User: The target is a MerR family DNA-binding transcriptional regulator from Actinomycetes, possibly a single domain: MPNETGYTQDPADELLAIGPTARELQVSVETIRRWDAEGKIRSQRTLGGQRRFRRGDVDELLARLRAGTSS

The starting binder is a nanobody: QVQLQESGGGLVQAGSSLRLACAATGSNSSEADMGWYRQAPGKQRGMVAIIDPDGNADYADSVKGRFTISRDNAKNTVYLQMNSLKPEDTATYYCHALPGGGSRSGGGVLIYWGQGTQVTVSS

The two are predicted to dock like this:
Amino acid sequence: MPNETGYTQDPADELLAIGPTARELQVSVETIRRWDAEGKIRSQRTLGGQRRFRRGDVDELLARLRAGTSS
Amino acid sequence: QVQLQESGGGLVQAGSSLRLACAATGSNSSEADMGWYRQAPGKQRGMVAIIDPDGNADYADSVKGRFTISRDNAKNTVYLQMNSLKPEDTATYYCHALPGGGSRSGGGVLIYWGQGTQVTVSS
């Protein structure tokens, strides 16, 4: 698995469920759903239709919120 | 695109109230989620409250029941009513805005910040 065509699993490509995402961003799950629907955060769906959020995207947003960086 | 101006901070005694205001100007400001983050010395900036254009609000657990966020869409202004203030509420309070979809974010949401207003609560 680790050496399939030289793939290295990038930790930033880890996918988070909506609960952990909401906890890290300090908002409710309902807010994460609305942000996703409005395009304020990106998600992808599992085969069962559940939202997943890329670790890199969540970490970037959280870092911007913690640093107070407009962009 | 969005500019934010806070007001209403100050030095107060524990148990007192303050009301912060944040006036927003610029495109998409009426469609933005708006709110307040705070940062005490030596701490990370953390969420206090946010409110969507329809008035639905989220609060940090530490302020629930004491703080109330509201907005006046006609004035593009968000308010934070802070009751029963504690020394632990001492921080710089920053207004923030997350505009609606279609923002010029290169991989995520655009975030705008005010310059901050100091709230100091003495025991």

How does it sit, numbering each chain sequentially?

Reply: All structures and binding effects here are computed, not measured. The binder's CDR1 and CDR2 meet the target's helical T31, R34 and W35 and nearby S28. CDR3 lies across the target's K40, R64 and L65, while framework residues cover L65 through S70. This design is our initial reference, the best so far.

User: The binder's V109, in CDR3, touches the target's K40 and hydrogen-bonds to R64 through its backbone. Weaker or stronger with V109W?

Reply: Neither, by prediction. Tryptophan keeps those contacts and reaches the target's I41, E60, L61 and S71. There seems to be room for bulk but little reward.

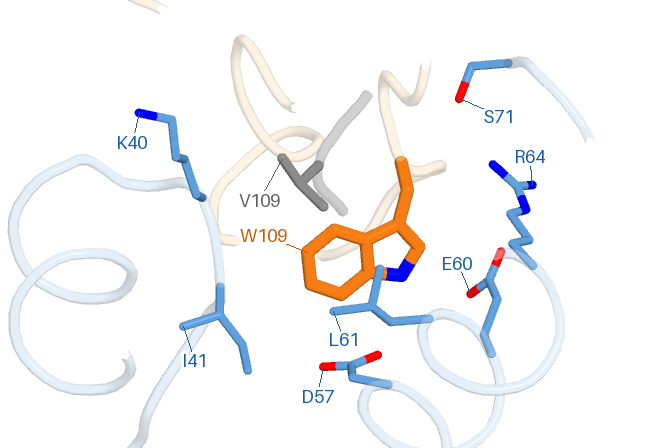
V109W near the target's K40, L61 and R64, with the old side chain gray, the new orange and target residues blue. Only one of the repeated predictions is pictured each time, with dashes for its possible hydrogen bonds; the description keeps to bonds found in a majority of the models.

User: In CDR3, G107 has no steady contact and L110 grazes the target's R64 and S71. Is the G107Y, L110D mutant a better binder than the reference?

Reply: No, they are predicted to be on par. Tyrosine lies against the target's I41, R42, D57 and E60, while aspartate remains peripheral. Either both matter little or their effects cancel.

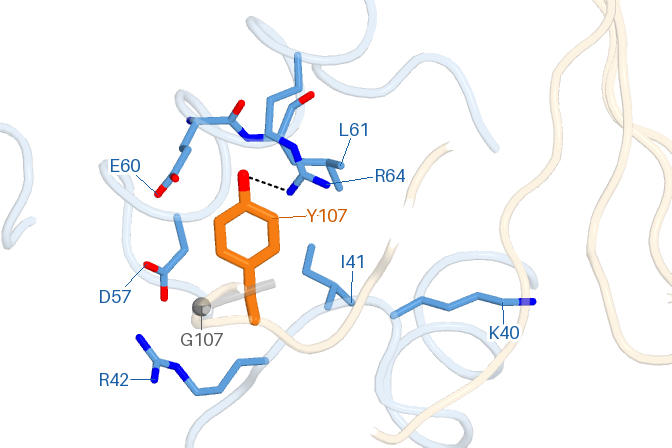
G107Y near the target's I41, R42, D57 and E60.

User: D52, in CDR2, forms a salt bridge with the target's R34. Would D52F compromise the hold?

Reply: Unlikely; the predicted hold tightens greatly, making this the reference. Phenylalanine rests against the target's T31 and R34. The binder's D54 now pairs with R34 and D33 no longer does, while N56 gains contact with it. The ring probably covers arginine's hydrocarbon stem while a neighbor satisfies the charge.

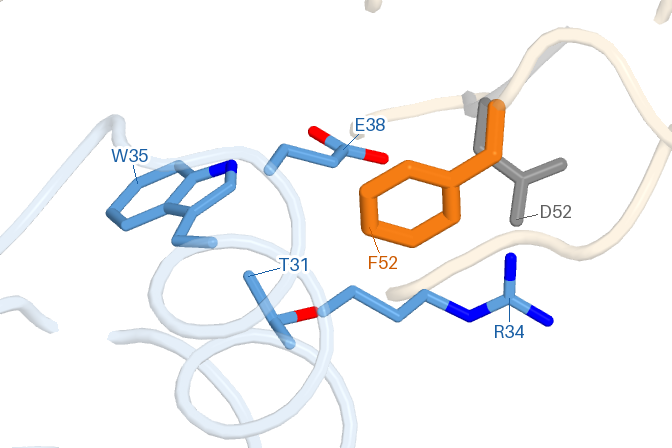
D52F beside the target's T31 and R34.

User: Does F52Y, adding a hydroxyl to that ring against T31 and R34, improve binding?

Reply: No, predicted binding is far worse. Tyrosine hydrogen-bonds to the target's T31, but the binder's N56 loses R34 and M47 loses a backbone bond to Q26. Accommodating the hydroxyl may shift the binder.

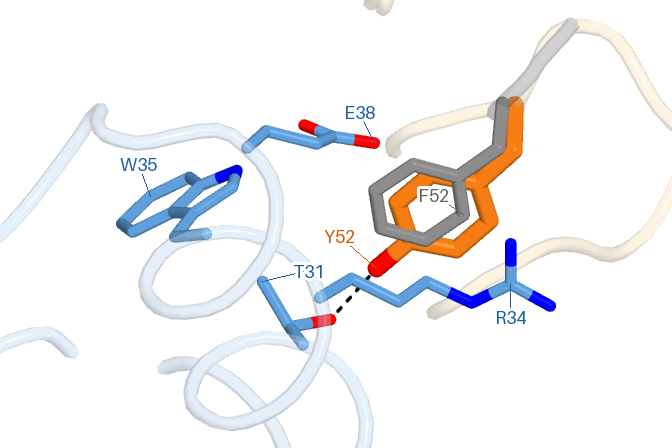
F52Y beside the target's T31 and R34.

User: N56, in CDR2, touches the target's R34, and G108 brushes R64. Weaker or stronger with N56V and G108S?

Reply: Stronger in the model, so both enter the reference. Valine stays against R34, and serine only skims the target's E60 and R64. A nonpolar neighbor may suit arginine's stem, but neither substitution is tested alone.

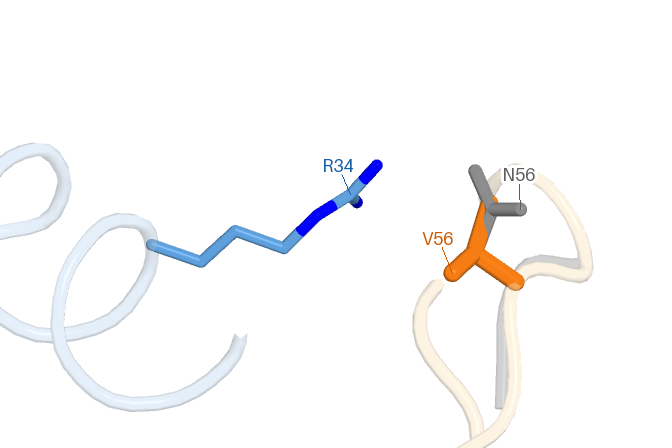
N56V beside the target's R34.

User: D58, in CDR2, hydrogen-bonds to the target's S28 and T31. R104, in CDR3, bonds to the backbone of G39, near the like-charged R42. Is the D58F, R104K version a better binder?

Reply: No, it is predicted to be far poorer. Phenylalanine touches the target's E30 instead, while lysine bonds to A37's backbone and touches G39. Losing aspartate's hydrogen bonds is a plausible cause, though the pair leaves that uncertain.

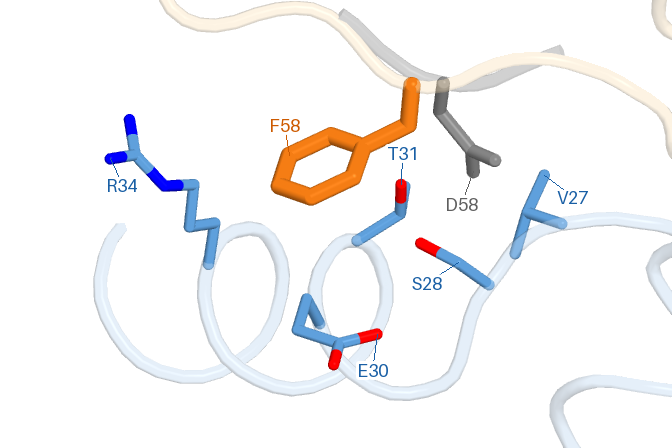
D58F near the target's S28, E30 and T31.

User: Would R104S alone, removing the arginine that bonds to the target's G39, compromise the hold?

Reply: Unlikely; the predicted hold stays about the same. Serine makes no lasting contact, so that bond appears dispensable, perhaps offset by repulsion from the target's R42. The reference keeps R104.

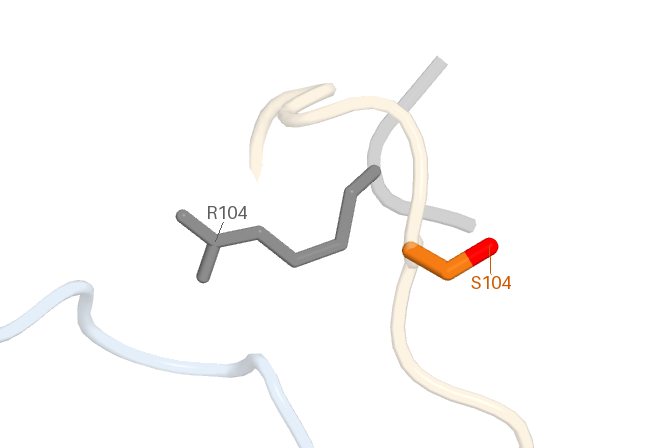
R104S, with the old binder laid onto the new pose and no target residue close enough to draw.

User: L110 now touches the target's S71. I111 sits against R64 and L65 and bonds backbone to backbone with S71. Does L110Q with I111N improve binding?

Reply: No, predicted binding is much worse, with no reliable placement to read contacts from. Polar amides may be poor replacements for greasy side chains, particularly against the target's L65.

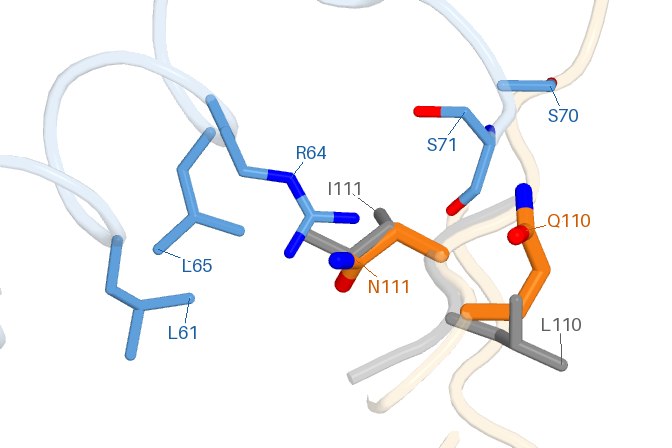
L110Q and I111N laid onto the reference pose, near the target's R64, L65 and S71.

User: D33, in CDR1, hydrogen-bonds to the target's W35 and pairs with K40. In CDR3, L98 touches both, G102 grazes E38, and I111 meets R64 and L65. Weaker or stronger with D33R, L98M, G102R and I111E?

Reply: Far weaker by prediction, and the binder's position becomes uncertain. Arginine at 33 could repel the target's K40, and glutamate would put charge against L65, but the causes cannot be separated.

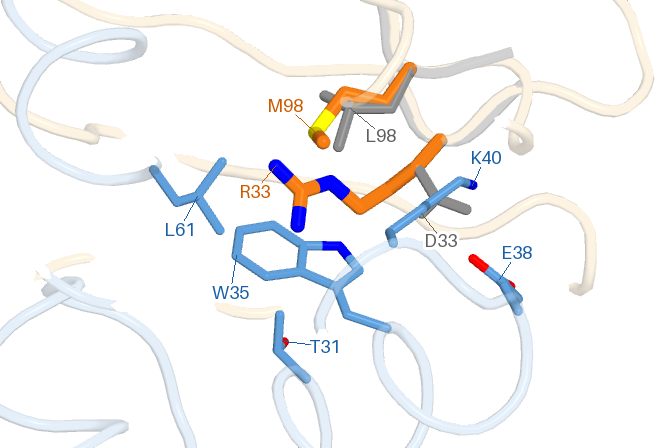
D33R and L98M laid onto the reference pose, near the target's W35, E38 and K40.

User: D58 bonds to the target's S28 and T31, L98 touches W35 and K40, S108 skims E60 and R64, and V109 meets K40 and R64. Is the D58S, L98Y, S108Q, V109E mutant a better binder?

Reply: No, it is expected to be much poorer, and no dependable complex emerges. Serine may be too short to replace aspartate's bonds, though any of these substitutions could contribute.

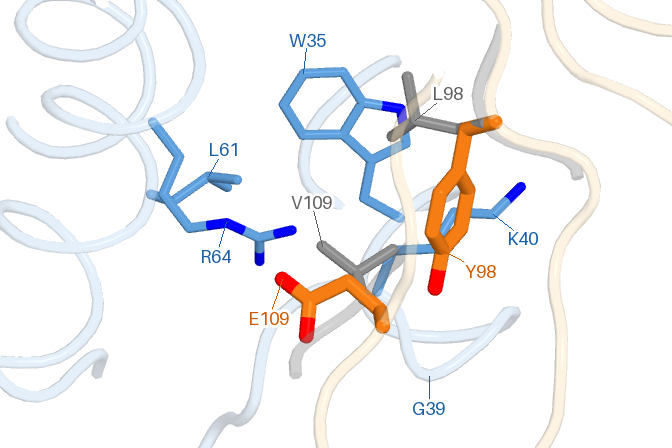
L98Y and V109E laid onto the reference pose, near the target's W35, K40 and R64.

User: I50, in CDR2, rests on the target's W35, and Y112 brushes S70. Would I50F with Y112W compromise the hold?

Reply: Yes, the model predicts a weaker hold. Phenylalanine still touches W35 and tryptophan settles against S70, but the binder's D33 loses its hydrogen bond to W35. The larger ring at 50 may crowd that spot.

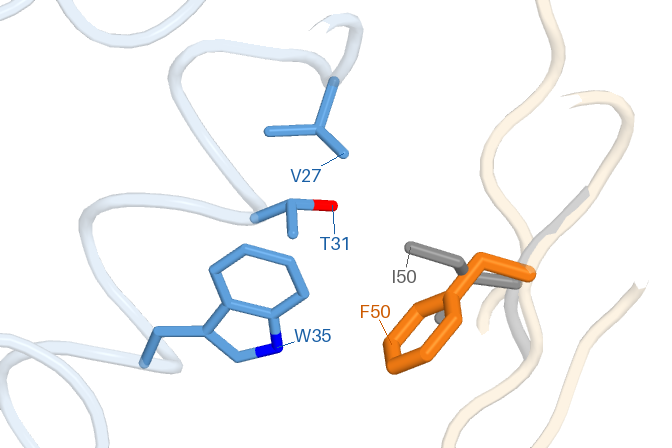
I50F beside the target's T31 and W35.

User: Does D58I alone, replacing the aspartate bonded to the target's S28 and T31, improve binding?

Reply: No, predicted binding is far worse, without a trustworthy pose. Isoleucine's side chain cannot accept hydrogen bonds. This isolates position 58 and suggests that losing aspartate also hurts the D58F and D58S mutants.

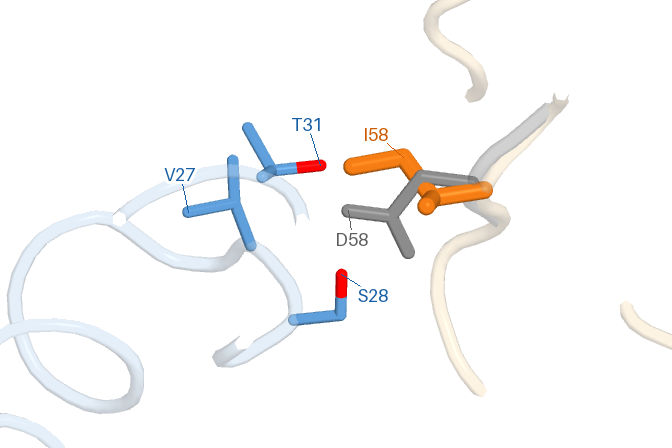
D58I laid onto the reference pose, near the target's S28 and T31.

User: D54 forms a salt bridge with the target's R34, and L110 touches S71. Weaker or stronger with D54Q and L110G?

Reply: Much weaker in the prediction, which cannot place the binder with confidence. Glutamine removes the charge pairing with R34, and glycine may loosen CDR3. Either could be responsible.

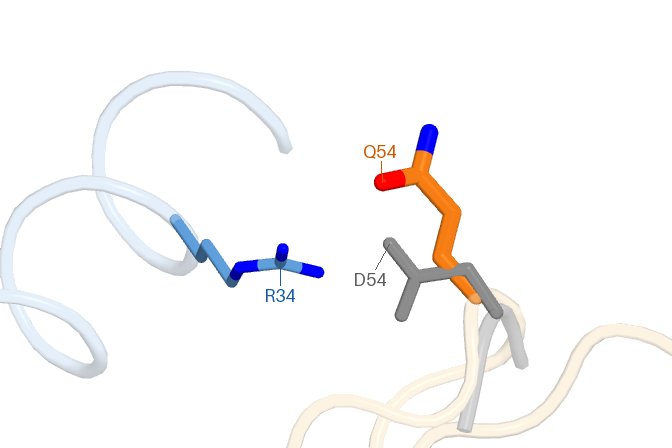
D54Q laid onto the reference pose, near the target's R34.

User: The binder's E31 and G107 lack steady contacts, G100 grazes the target's K40, and S108 skims E60 and R64. Is the E31K, G100P, G107Y, S108L version a better binder?

Reply: Yes, it is predicted to be better and becomes the reference. Tyrosine lies against the target's E60 and R64, and leucine against K40, I41 and R42. Lysine and proline make no stable contact. Added nonpolar coverage or a stiffer CDR3 could explain it, but no substitution earns sole credit, and G107Y brings no gain when paired with L110D.

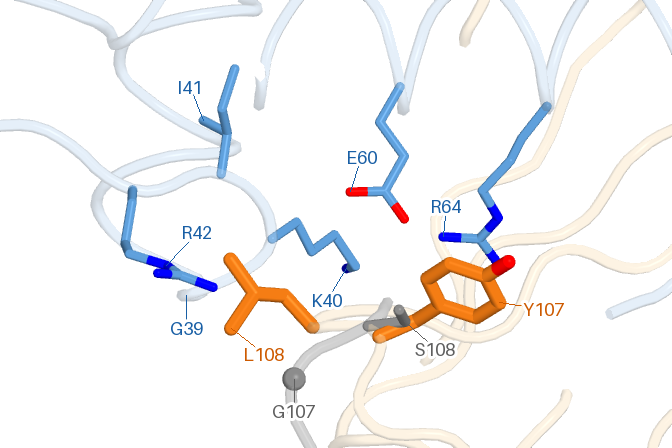
G107Y and S108L near the target's K40, I41, R42, E60 and R64.

User: L108 covers the target's K40, I41 and R42, and I111 meets R64, L65 and S71. Would L108Q with I111H compromise the hold?

Reply: Yes, severely by prediction, leaving no well-defined pose. Both put more polar groups where hydrocarbon meets the target, which probably weakens those patches.

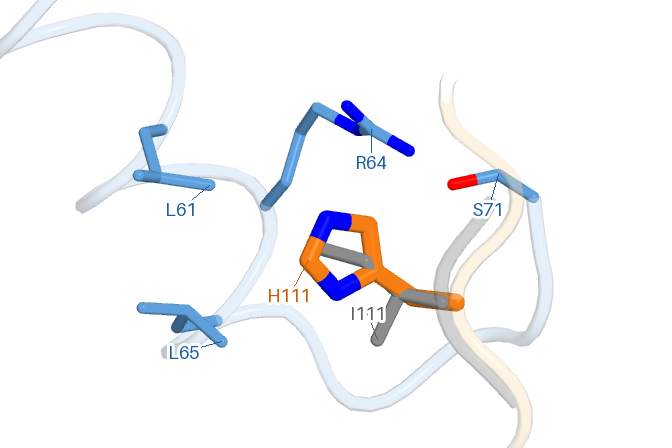
I111H laid onto the reference pose, near the target's R64, L65 and S71.

User: L98 touches the target's W35 and K40, and L108 spans K40 to R42. Does L98Y with L108W improve binding?

Reply: No, it makes predicted binding worse. Tyrosine adds contact with the target's L61 and a bond to K40's backbone, but tryptophan finds no steady partner, and the binder's Y107 loses E60 and R64. The extra bulk may displace the loop.

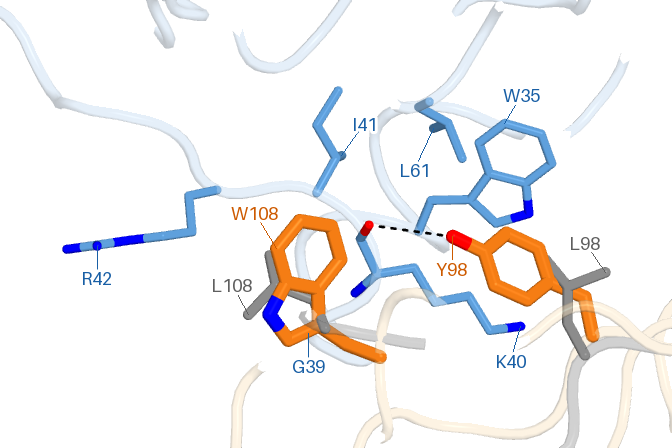
L98Y and L108W near the target's W35, K40, I41 and L61.

User: Which design comes out best, and what does this target want?

Reply: The best carries E31K, D52F, N56V, G100P, G107Y and G108L, and is predicted to bind far better than the start, with a confidently modelled interface: QVQLQESGGGLVQAGSSLRLACAATGSNSSKADMGWYRQAPGKQRGMVAIIFPDGVADYADSVKGRFTISRDNAKNTVYLQMNSLKPEDTATYYCHALPPGGSRSGYLVLIYWGQGTQVTVSS

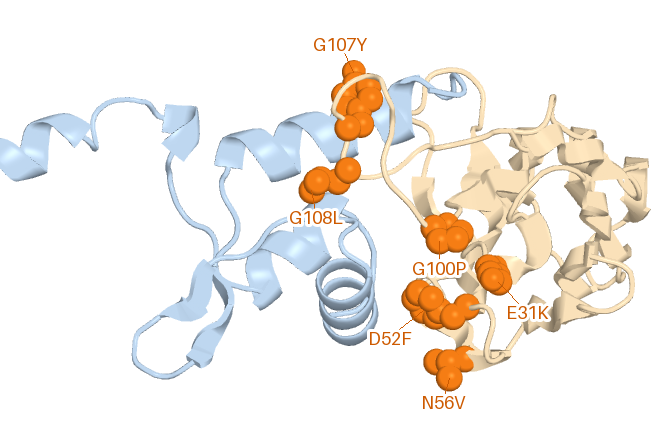
The final complex, with the target pale blue, the binder pale orange and changed side chains as orange spheres.

The predictions most clearly favor phenylalanine at binder position 52, against the target's T31 and R34, and aspartate at 58, bonding to S28 and T31. They disfavor tyrosine at 52 and isoleucine at 58.

Evidence from combined substitutions is less certain. It favors binder D54 and V56 around the target's R34, D33 bonding to W35 and K40, and medium-sized nonpolar side chains: I50 and L98 at W35, L108 at I41, and I111 at L65, with Y107 beside E60 and R64. Binder positions 104 and 109 tolerate serine and tryptophan, respectively. The predictions argue against removing those aspartates, making 111 polar, or crowding 50, 98 and 108 with aromatic rings.